User: The target is the ATP-dependent Clp protease adapter protein ClpS from an unclassified Symploca, possibly one domain of it.

Target sequence: MSVETIEKRSTARKHAPRYRVLLHNDDFNSMEYVVQVLISTVASLTQPEAVNIMMEAHISGIALVITCAQEHAEFYCETLKNNGLTSTMEPDE

Starting nanobody, numbered sequentially along the chain: DVQLQASGGGSVQAGGSLRLSCVASQNISSFNFMGWYRQVPGSQRERVALIWRGTPYYAGSVEGRFTISRDNAKNSIYLQMNNLKPEDSAVYYCRAFQGQSYWGQGTQVTVSS

This is the structural model for those sequences.
Amino acid sequence: MSVETIEKRSTARKHAPRYRVLLHNDDFNSMEYVVQVLISTVASLTQPEAVNIMMEAHISGIALVITCAQEHAEFYCETLKNNGLTSTMEPDE
Amino acid sequence: DVQLQASGGGSVQAGGSLRLSCVASQNISSFNFMGWYRQVPGSQRERVALIWRGTPYYAGSVEGRFTISRDNAKNSIYLQMNNLKPEDSAVYYCRAFQGQSYWGQGTQVTVSS
């Protein structure tokens, strides 16, 4: 990935709307299942990161999964829901 | 596999106190998560108190009345329950998580009005 590509992504973030994908706590799914769904859905997440996201949702009721372009956020949110998790998305300021 | 053994349940009058203990069969000092949950028949288990990375967290219904603590030397966690109410009656389960969950068998707490 070139330096120009990195800068364009940074500039696009400043000008293009991005979305936050959120995970909500649920009492239905095991901690293990939530972690596995997160890792399989969002390839950039490591297992330790997915554990932290799951725990934040468990403790606080809601956690940020990822901030990304709208099309990706829609895919992630829908995939999480299709796997039985509770997920929403909202514009990133 | 880690085996968890919960104990300390019993019957008390409202306003009373109990201390629950959960002893692990292996060293648990490296575990980032330990907690207590409770279940009334016909309902899902609900979180009561947990320790995550050394910090305790409580359900709103028990905050100020219950205290979770951990003794790594004894491979144990505890739940001190003060000012007990009839709605605290449940089977209490301890849980540990490190890559997977480990559950205790539960101990019954019954609070009479």

Model: Each effect described here rests on a computed assessment of a predicted interface, so neither structures nor outcomes are measured.

User: What do Arg53→Val and Arg95→Ser do to the nanobody?

Model: The design ranks far lower than the starting sequence, which stays as the parent. Originally, binder Arg53 in CDR2 hydrogen-bonds to target Asn52, and Arg95 in CDR3 lies against target Met31. The variant has no reliable pose. Valine cannot make that hydrogen bond and serine lacks arginine's reach, so either edit could be responsible.

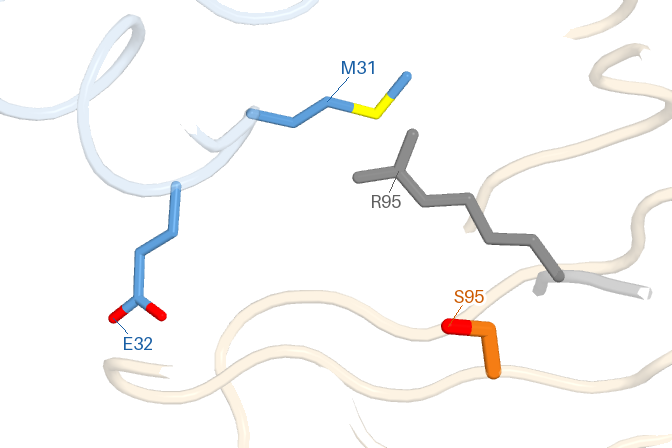
Arg95→Ser near target Met31 and Glu32, with the old side chain gray, the new one orange and target residues blue. Only one of the repeated predictions is pictured each time, with dashes for its possible hydrogen bonds; the text follows the consensus of the predictions, so the two can differ.

User: What about Phe97→Trp with Gln98→Arg?

Model: The modelled interface improves, and both CDR3 edits enter the parent sequence. Binder Phe97 contacts target Met31, Glu32, Val51 and Met54; tryptophan keeps these and reaches Val35 too. Its larger ring plausibly covers this mostly hydrophobic helical patch better. Position 98 has no stable contact before or after, though its contribution cannot be separated. Elsewhere, binder Gln44 gains a hydrogen bond to the target's Asp27 backbone, and binder Leu50 meets target Met55.

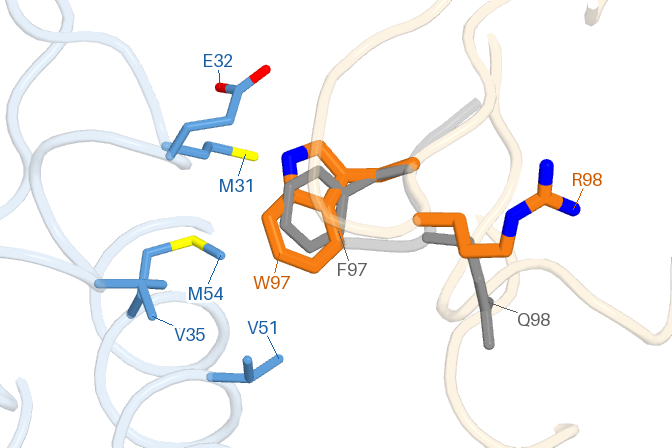
Phe97→Trp and Gln98→Arg with target Met31, Glu32, Val35, Val51 and Met54.

User: How do Asn32→Val and Trp52→Ser fare?

Model: This design is predicted to bind far worse and is dropped. Binder Asn32 in CDR1 only grazes target Val51, whereas Trp52 in CDR2 covers target Asn52, Met55 and Ile59. The variant cannot be placed with confidence. Losing the broad indole ring seems the likelier cause, but both edits come together.

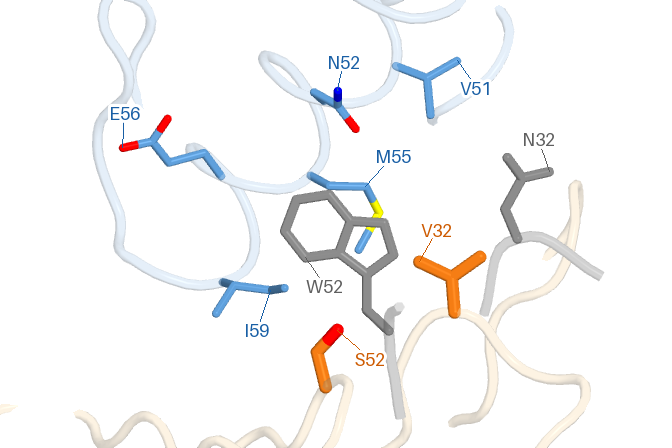
Trp52→Ser and Asn32→Val with target Val51, Asn52, Met55, Glu56 and Ile59.

User: And Leu50→Tyr with Arg95→Phe?

Model: The modelled interface deteriorates sharply, so the parent sequence stands. Binder Leu50 in CDR2 rests on target Met55 and Ile59, and Arg95 on target Met31. No dependable pose emerges after the edits. Rigid rings may fit poorly in place of one or both of these side chains.

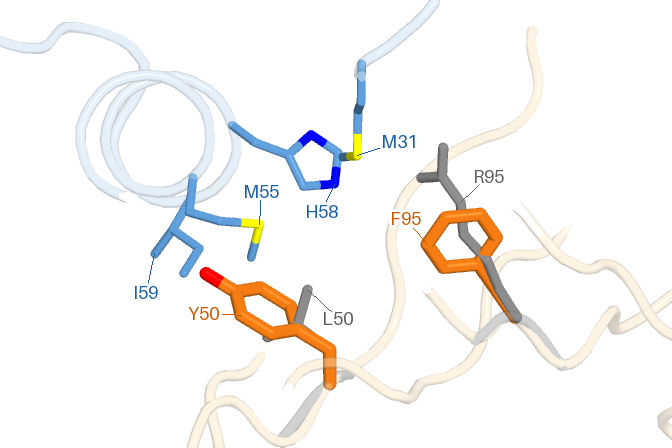
Leu50→Tyr and Arg95→Phe laid onto the parent's pose, with target Met31, Met55, His58 and Ile59.

User: What happens with Phe33→Pro and Leu50→Phe?

Model: They are predicted to destabilize the complex greatly, and neither is kept. Binder Phe33 in CDR1 spans target Met31 and Met55, while Leu50 meets target Met55 and Ile59. The new arrangement is uncertain. Proline removes a ring well suited to methionine and constrains the backbone, and phenylalanine at 50 may crowd its neighbors.

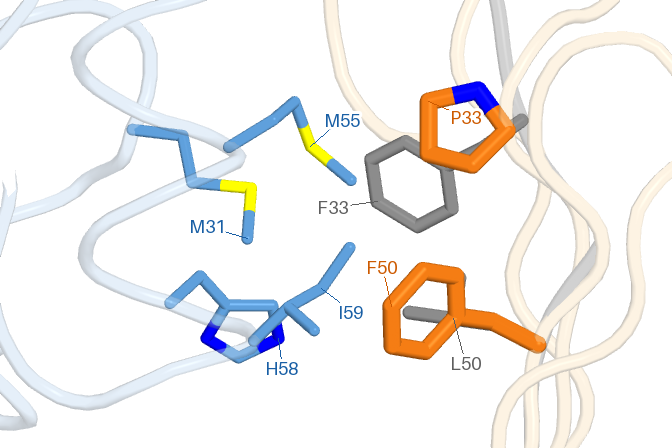
Leu50→Phe and Phe33→Pro laid onto the parent's pose, with target Met31, Met55, His58 and Ile59.

User: What about Arg53→Gln and Thr55→Lys?

Model: The design ranks higher and becomes the parent sequence. Both edits are in CDR2. Binder Arg53 by now only brushes target Asn52, as does the glutamine replacing it, and neither threonine nor lysine at 55 holds a lasting target contact. The contacts do not explain the gain.

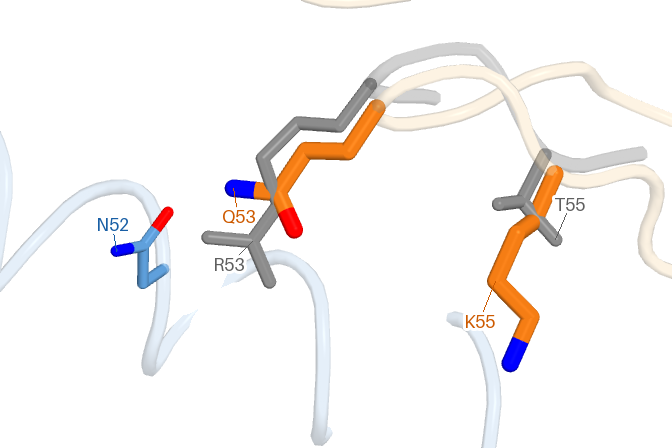
Arg53→Gln and Thr55→Lys with target Asn52.

User: How does Leu50→Phe do alongside Tyr57→Asn?

Model: The pair is predicted to be very harmful and is discarded. Binder Leu50 sits against target Met55 and Ile59, but phenylalanine merely skims target His58. Asn57 in CDR2 still meets target Ile59, as tyrosine does. Binder Phe33 gains contact with target His58 and Ile59, framework Arg47 shifts its hydrogen bond from the target's Ile59 backbone to that of His58, and binder Gln100 leaves target Glu32. This suggests that the nanobody slips into a poorer fit.

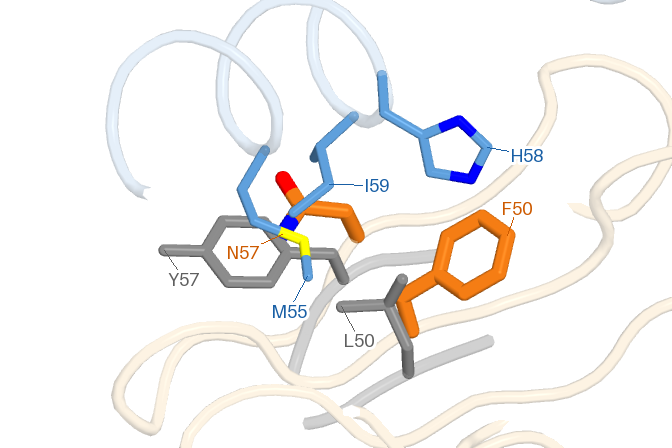
Leu50→Phe and Tyr57→Asn with target Met55, His58 and Ile59.

User: And Phe33→Tyr with Tyr57→Arg?

Model: Predicted binding is far worse, leaving the parent sequence unchanged. Binder Phe33 contacts target Met31 and Met55, and Tyr57 contacts target Ile59; the variant has no trustworthy pose. Both edits bring more polarity to hydrophobic surfaces, a hydroxyl in one case and a charge in the other, which may be costly to bury.

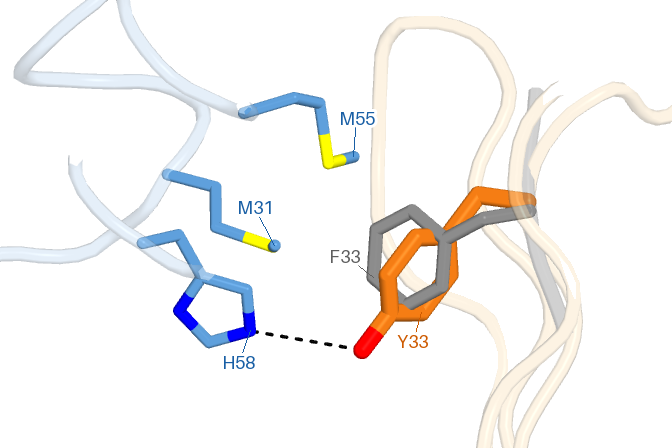
Phe33→Tyr with target Met31, Met55 and His58.

User: What do Arg95→Tyr and Ser101→Tyr do?

Model: The design ranks far lower and is set aside. In the parent's CDR3, Arg95 lies against target Met31 and the Ser101 backbone hydrogen-bonds to target Glu32. Two bulky rings might disturb this loop, but the variant's placement is too uncertain to show it.

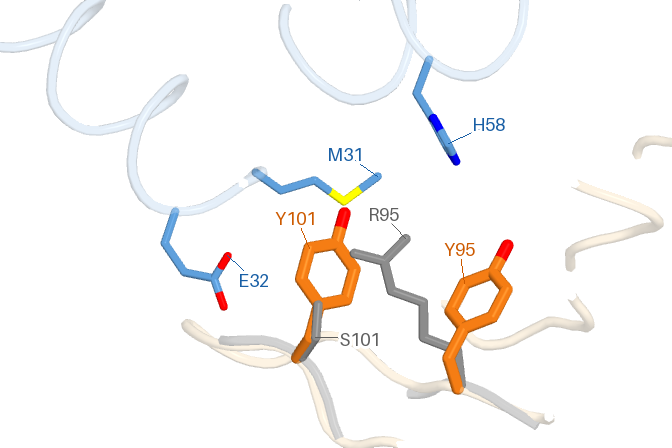
Ser101→Tyr and Arg95→Tyr laid onto the parent's pose, with target Met31, Glu32 and His58.

User: How about Asn32→Val with Gln100→Glu?

Model: Together they are predicted to be helpful, and both are carried forward. Binder position 32 grazes target Val51 before and after, and position 100 in CDR3 stays against target Glu32. These contacts leave the gain unexplained, especially as the new glutamate neighbors another acidic residue. Tolerance of valine here does suggest that Trp52→Ser drives the loss in the earlier pairing.

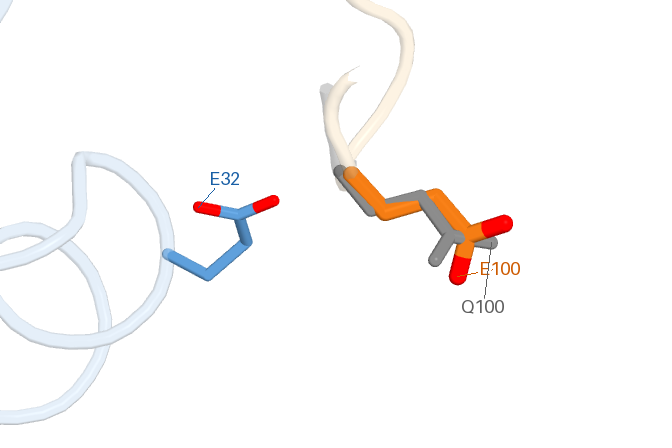
Gln100→Glu with target Glu32.

User: What happens with Leu50→Tyr and Tyr57→Ser?

Model: The modelled interface deteriorates greatly, and the parent sequence is retained. Binder Leu50 and Tyr57 both press on target Ile59, with Leu50 also reaching target Met55. The variant yields no convincing pose. Enlarging one side chain while shrinking the other probably spoils their shared fit around the isoleucine.

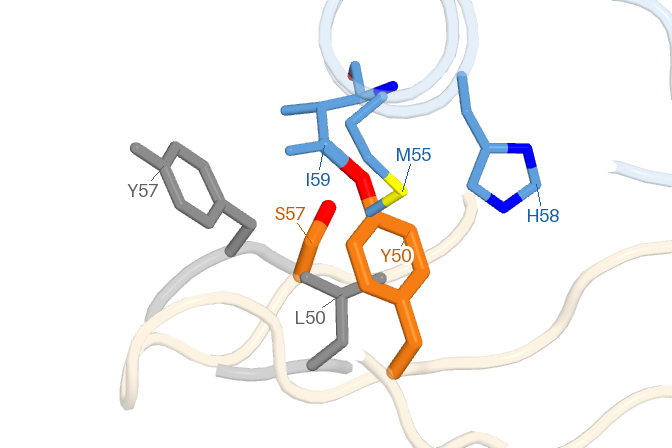
Leu50→Tyr and Tyr57→Ser with target Met55, His58 and Ile59.

User: And Gln53→Gly with Arg95→Trp?

Model: These edits are predicted to destabilize the complex severely and are not kept. Binder Gln53 has only a glancing contact with target Asn52, while Arg95 rests on target Met31. New contacts cannot be assigned reliably. Tryptophan may be a poor substitute for the flexible, charged arginine, though glycine could also loosen CDR2.

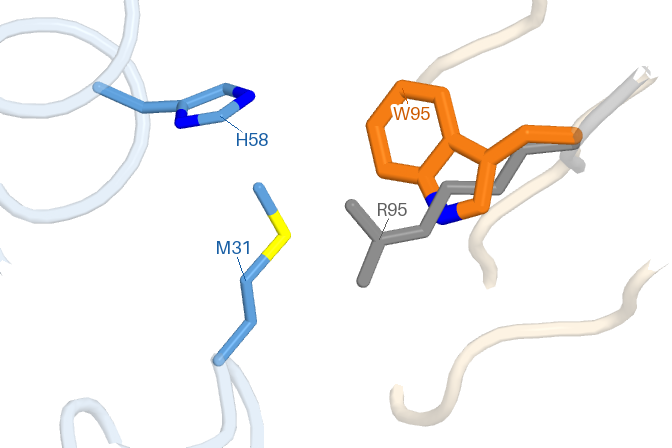
Arg95→Trp laid onto the parent's pose, with target Met31 and His58.

User: What about Trp52→Phe and Trp97→Phe?

Model: The design ranks lower, so both tryptophans stay. At binder position 52, phenylalanine keeps target Met55 and Ile59 but loses Asn52 and Glu56. At 97, it keeps target Met31 and Met54 but loses Glu32 and Val51. Binder Gln53 gains a hydrogen bond to target Asn52, while binder Glu100 comes close to the like charge of target Glu32. The smaller rings seem to preserve the central contacts while covering less surface.

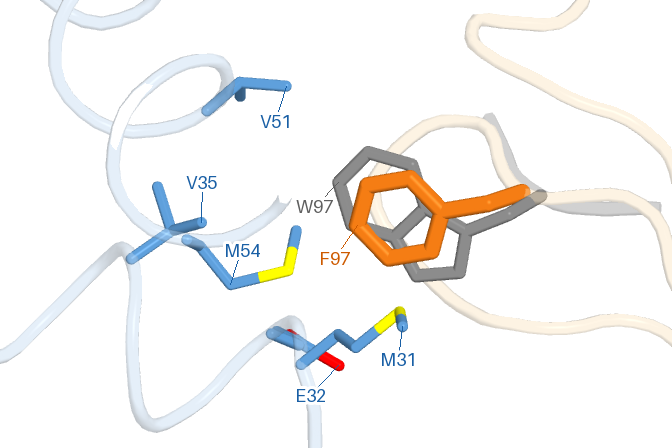
Trp97→Phe with target Met31, Glu32, Val35, Val51 and Met54.

User: How do Phe33→Val and Arg95→Thr fare?

Model: They are predicted to be very harmful and are dropped. Binder Phe33 and Arg95 converge on target Met31, and Phe33 also touches target Met55. No pose is dependable afterward. Short, branched side chains may be unable to reach those methionines.

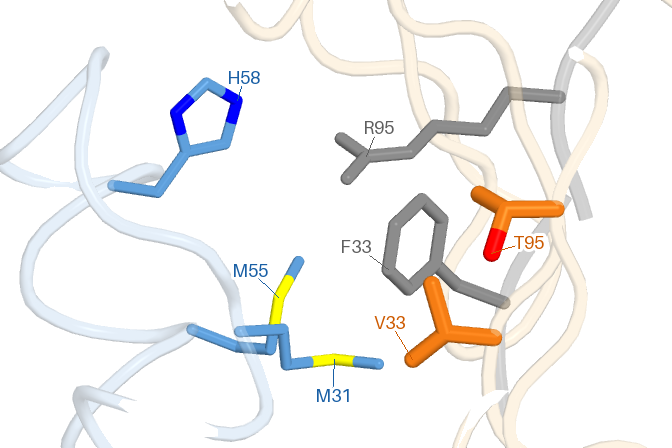
Phe33→Val and Arg95→Thr with target Met31, Met55 and His58.

User: What do Tyr57→Trp and Glu100→Tyr do?

Model: This design is predicted to bind far worse, and the parent sequence stands. Binder Trp57 keeps tyrosine's contact with target Ile59 and adds a hydrogen bond to its backbone, but Tyr100 only brushes target Glu32, which glutamate lies against. Binder Arg47 trades its bond to the Ile59 backbone for one to target His58 and a salt bridge with target Asp27, and binder Trp97 gains a hydrogen bond to target Glu32. Framework Tyr37 and Gln44 lose their packing against target His58 and Phe28, respectively. The added polar contacts apparently do not compensate for the altered fit.

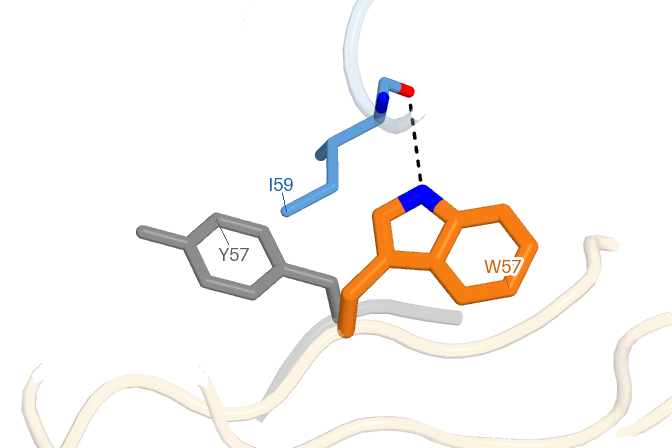
Tyr57→Trp with target Ile59.

User: What about Arg95→His alone?

Model: It ranks far lower, so arginine stays. Binder Arg95 lies against target Met31, which histidine hardly reaches, and a new hydrogen bond from binder Trp97 to target Glu32 does not rescue the design. This edit isolates position 95 as important. Since designs with smaller and larger replacements also fare badly, arginine's combination of reach, flexibility and charge probably matters more than bulk.

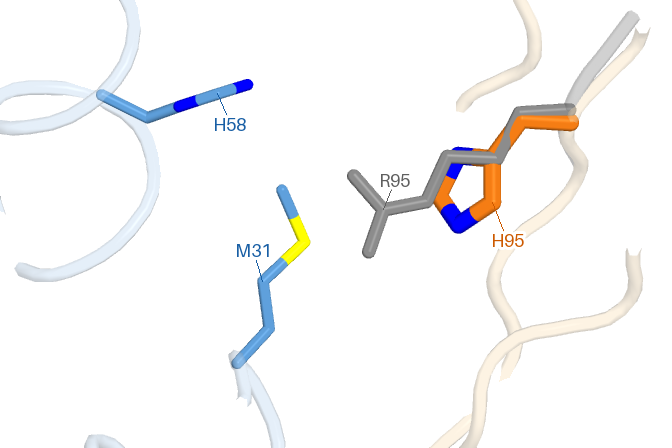
Arg95→His with target Met31 and His58.

User: And Ser101→Glu alone?

Model: The edit is predicted to stabilize the complex and joins the parent sequence. The binder's Ser101 backbone hydrogen-bonds to target Glu32, whereas Glu101 makes no persistent target contact. Binder Gln53 gains a hydrogen bond to target Asn52, and binder Gln44 loses contact with target Phe28. The benefit belongs to this edit but may be indirect, as the local contacts do not account for it.

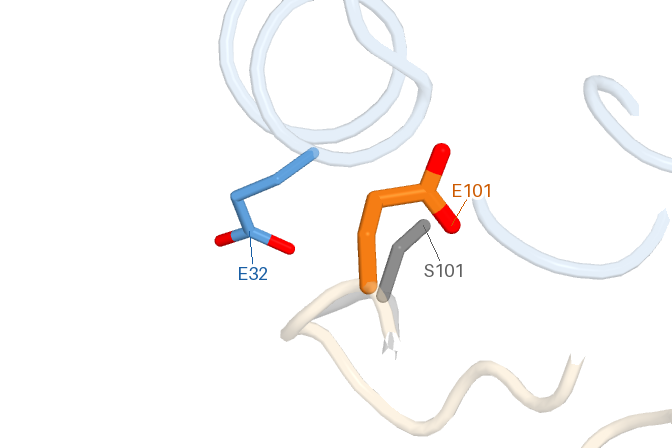
Ser101→Glu with target Glu32.

User: How does Trp52→Tyr do with Arg95→Val?

Model: The modelled interface deteriorates sharply, and neither edit is kept. Binder Trp52 covers target Asn52, Met55 and Ile59, and Arg95 meets target Met31; the variant cannot be placed reliably. Losing arginine may be enough to explain this, and tyrosine's smaller ring could add to the cost.

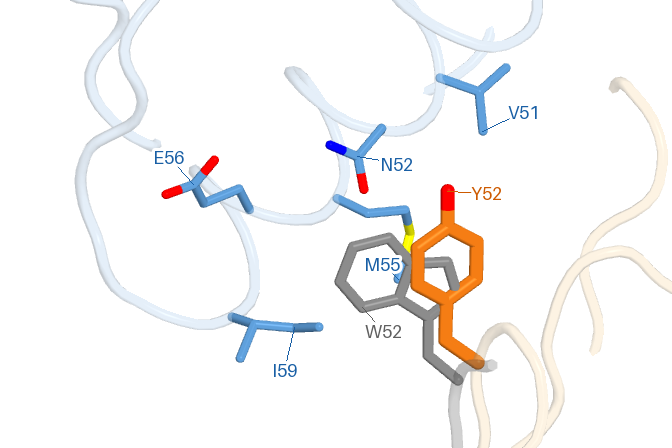
Trp52→Tyr with target Val51, Asn52, Met55, Glu56 and Ile59.

User: What happens with Phe33→Pro and Trp52→Arg?

Model: The design ranks far below the parent sequence and is discarded. Binder Phe33 and Trp52 share target Met55, with the former extending to target Met31 and the latter to target Asn52 and Ile59. No credible pose remains. Removing both rings likely strips away much of the hydrophobic cover for Met55.

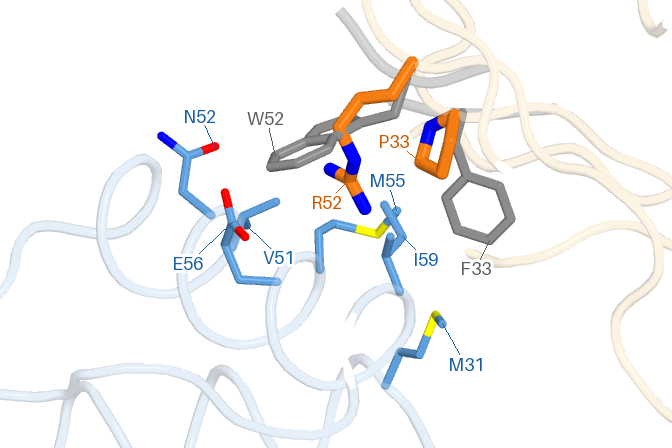
Trp52→Arg and Phe33→Pro laid onto the parent's pose, with target Met31, Val51, Asn52, Met55, Glu56 and Ile59.

User: Which design ranks highest overall, and what does this target want from a binder?

Model: The highest-ranking sequence is: DVQLQASGGGSVQAGGSLRLSCVASQNISSFVFMGWYRQVPGSQRERVALIWQGKPYYAGSVEGRFTISRDNAKNSIYLQMNNLKPEDSAVYYCRAWRGEEYWGQGTQVTVSS

It carries Asn32→Val, Arg53→Gln, Thr55→Lys, Phe97→Trp, Gln98→Arg, Gln100→Glu and Ser101→Glu. It ranks far higher than the start, and its interface is predicted with confidence.

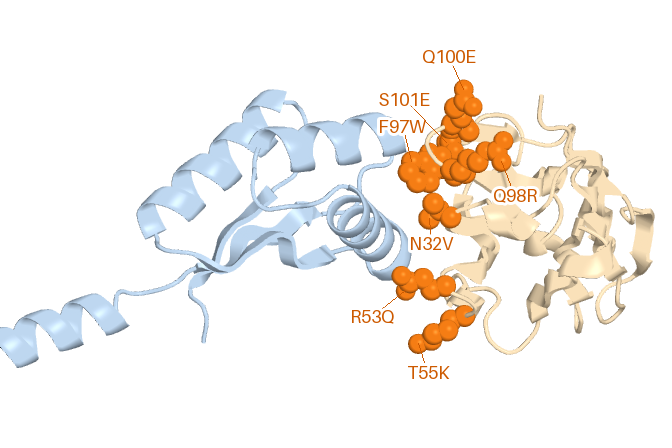
The whole final complex, with the target pale blue, the binder pale orange and side chains that differ from the start as orange spheres.

The predictions favor close coverage of the target's hydrophobic helical surface. Binder Trp97 lies over target Met31, Glu32, Val51 and Met54, and binder Trp52 over target Asn52, Met55 and Ile59, with the tryptophan pair preferred to phenylalanines. Binder Phe33 bridges target Met31 and Met55, while aliphatic Leu50 and aromatic Tyr57 flank target Ile59. The long Arg95 side chain against target Met31 has the clearest individual support among these. Hydrogen bonds complete the interface, from binder Tyr37, Arg47 and Gln53 to the target's His58, Ile59 backbone and Asn52, respectively.

The predictions disfavor replacing Arg95, putting a ring at 50, shrinking Trp52, or changing Phe33 or Tyr57, although all but the first rest on paired edits. They leave more room at the binder's periphery, accepting valine at 32 and polar or charged side chains at 53, 55, 98, 100 and 101, provided the central packing stays intact.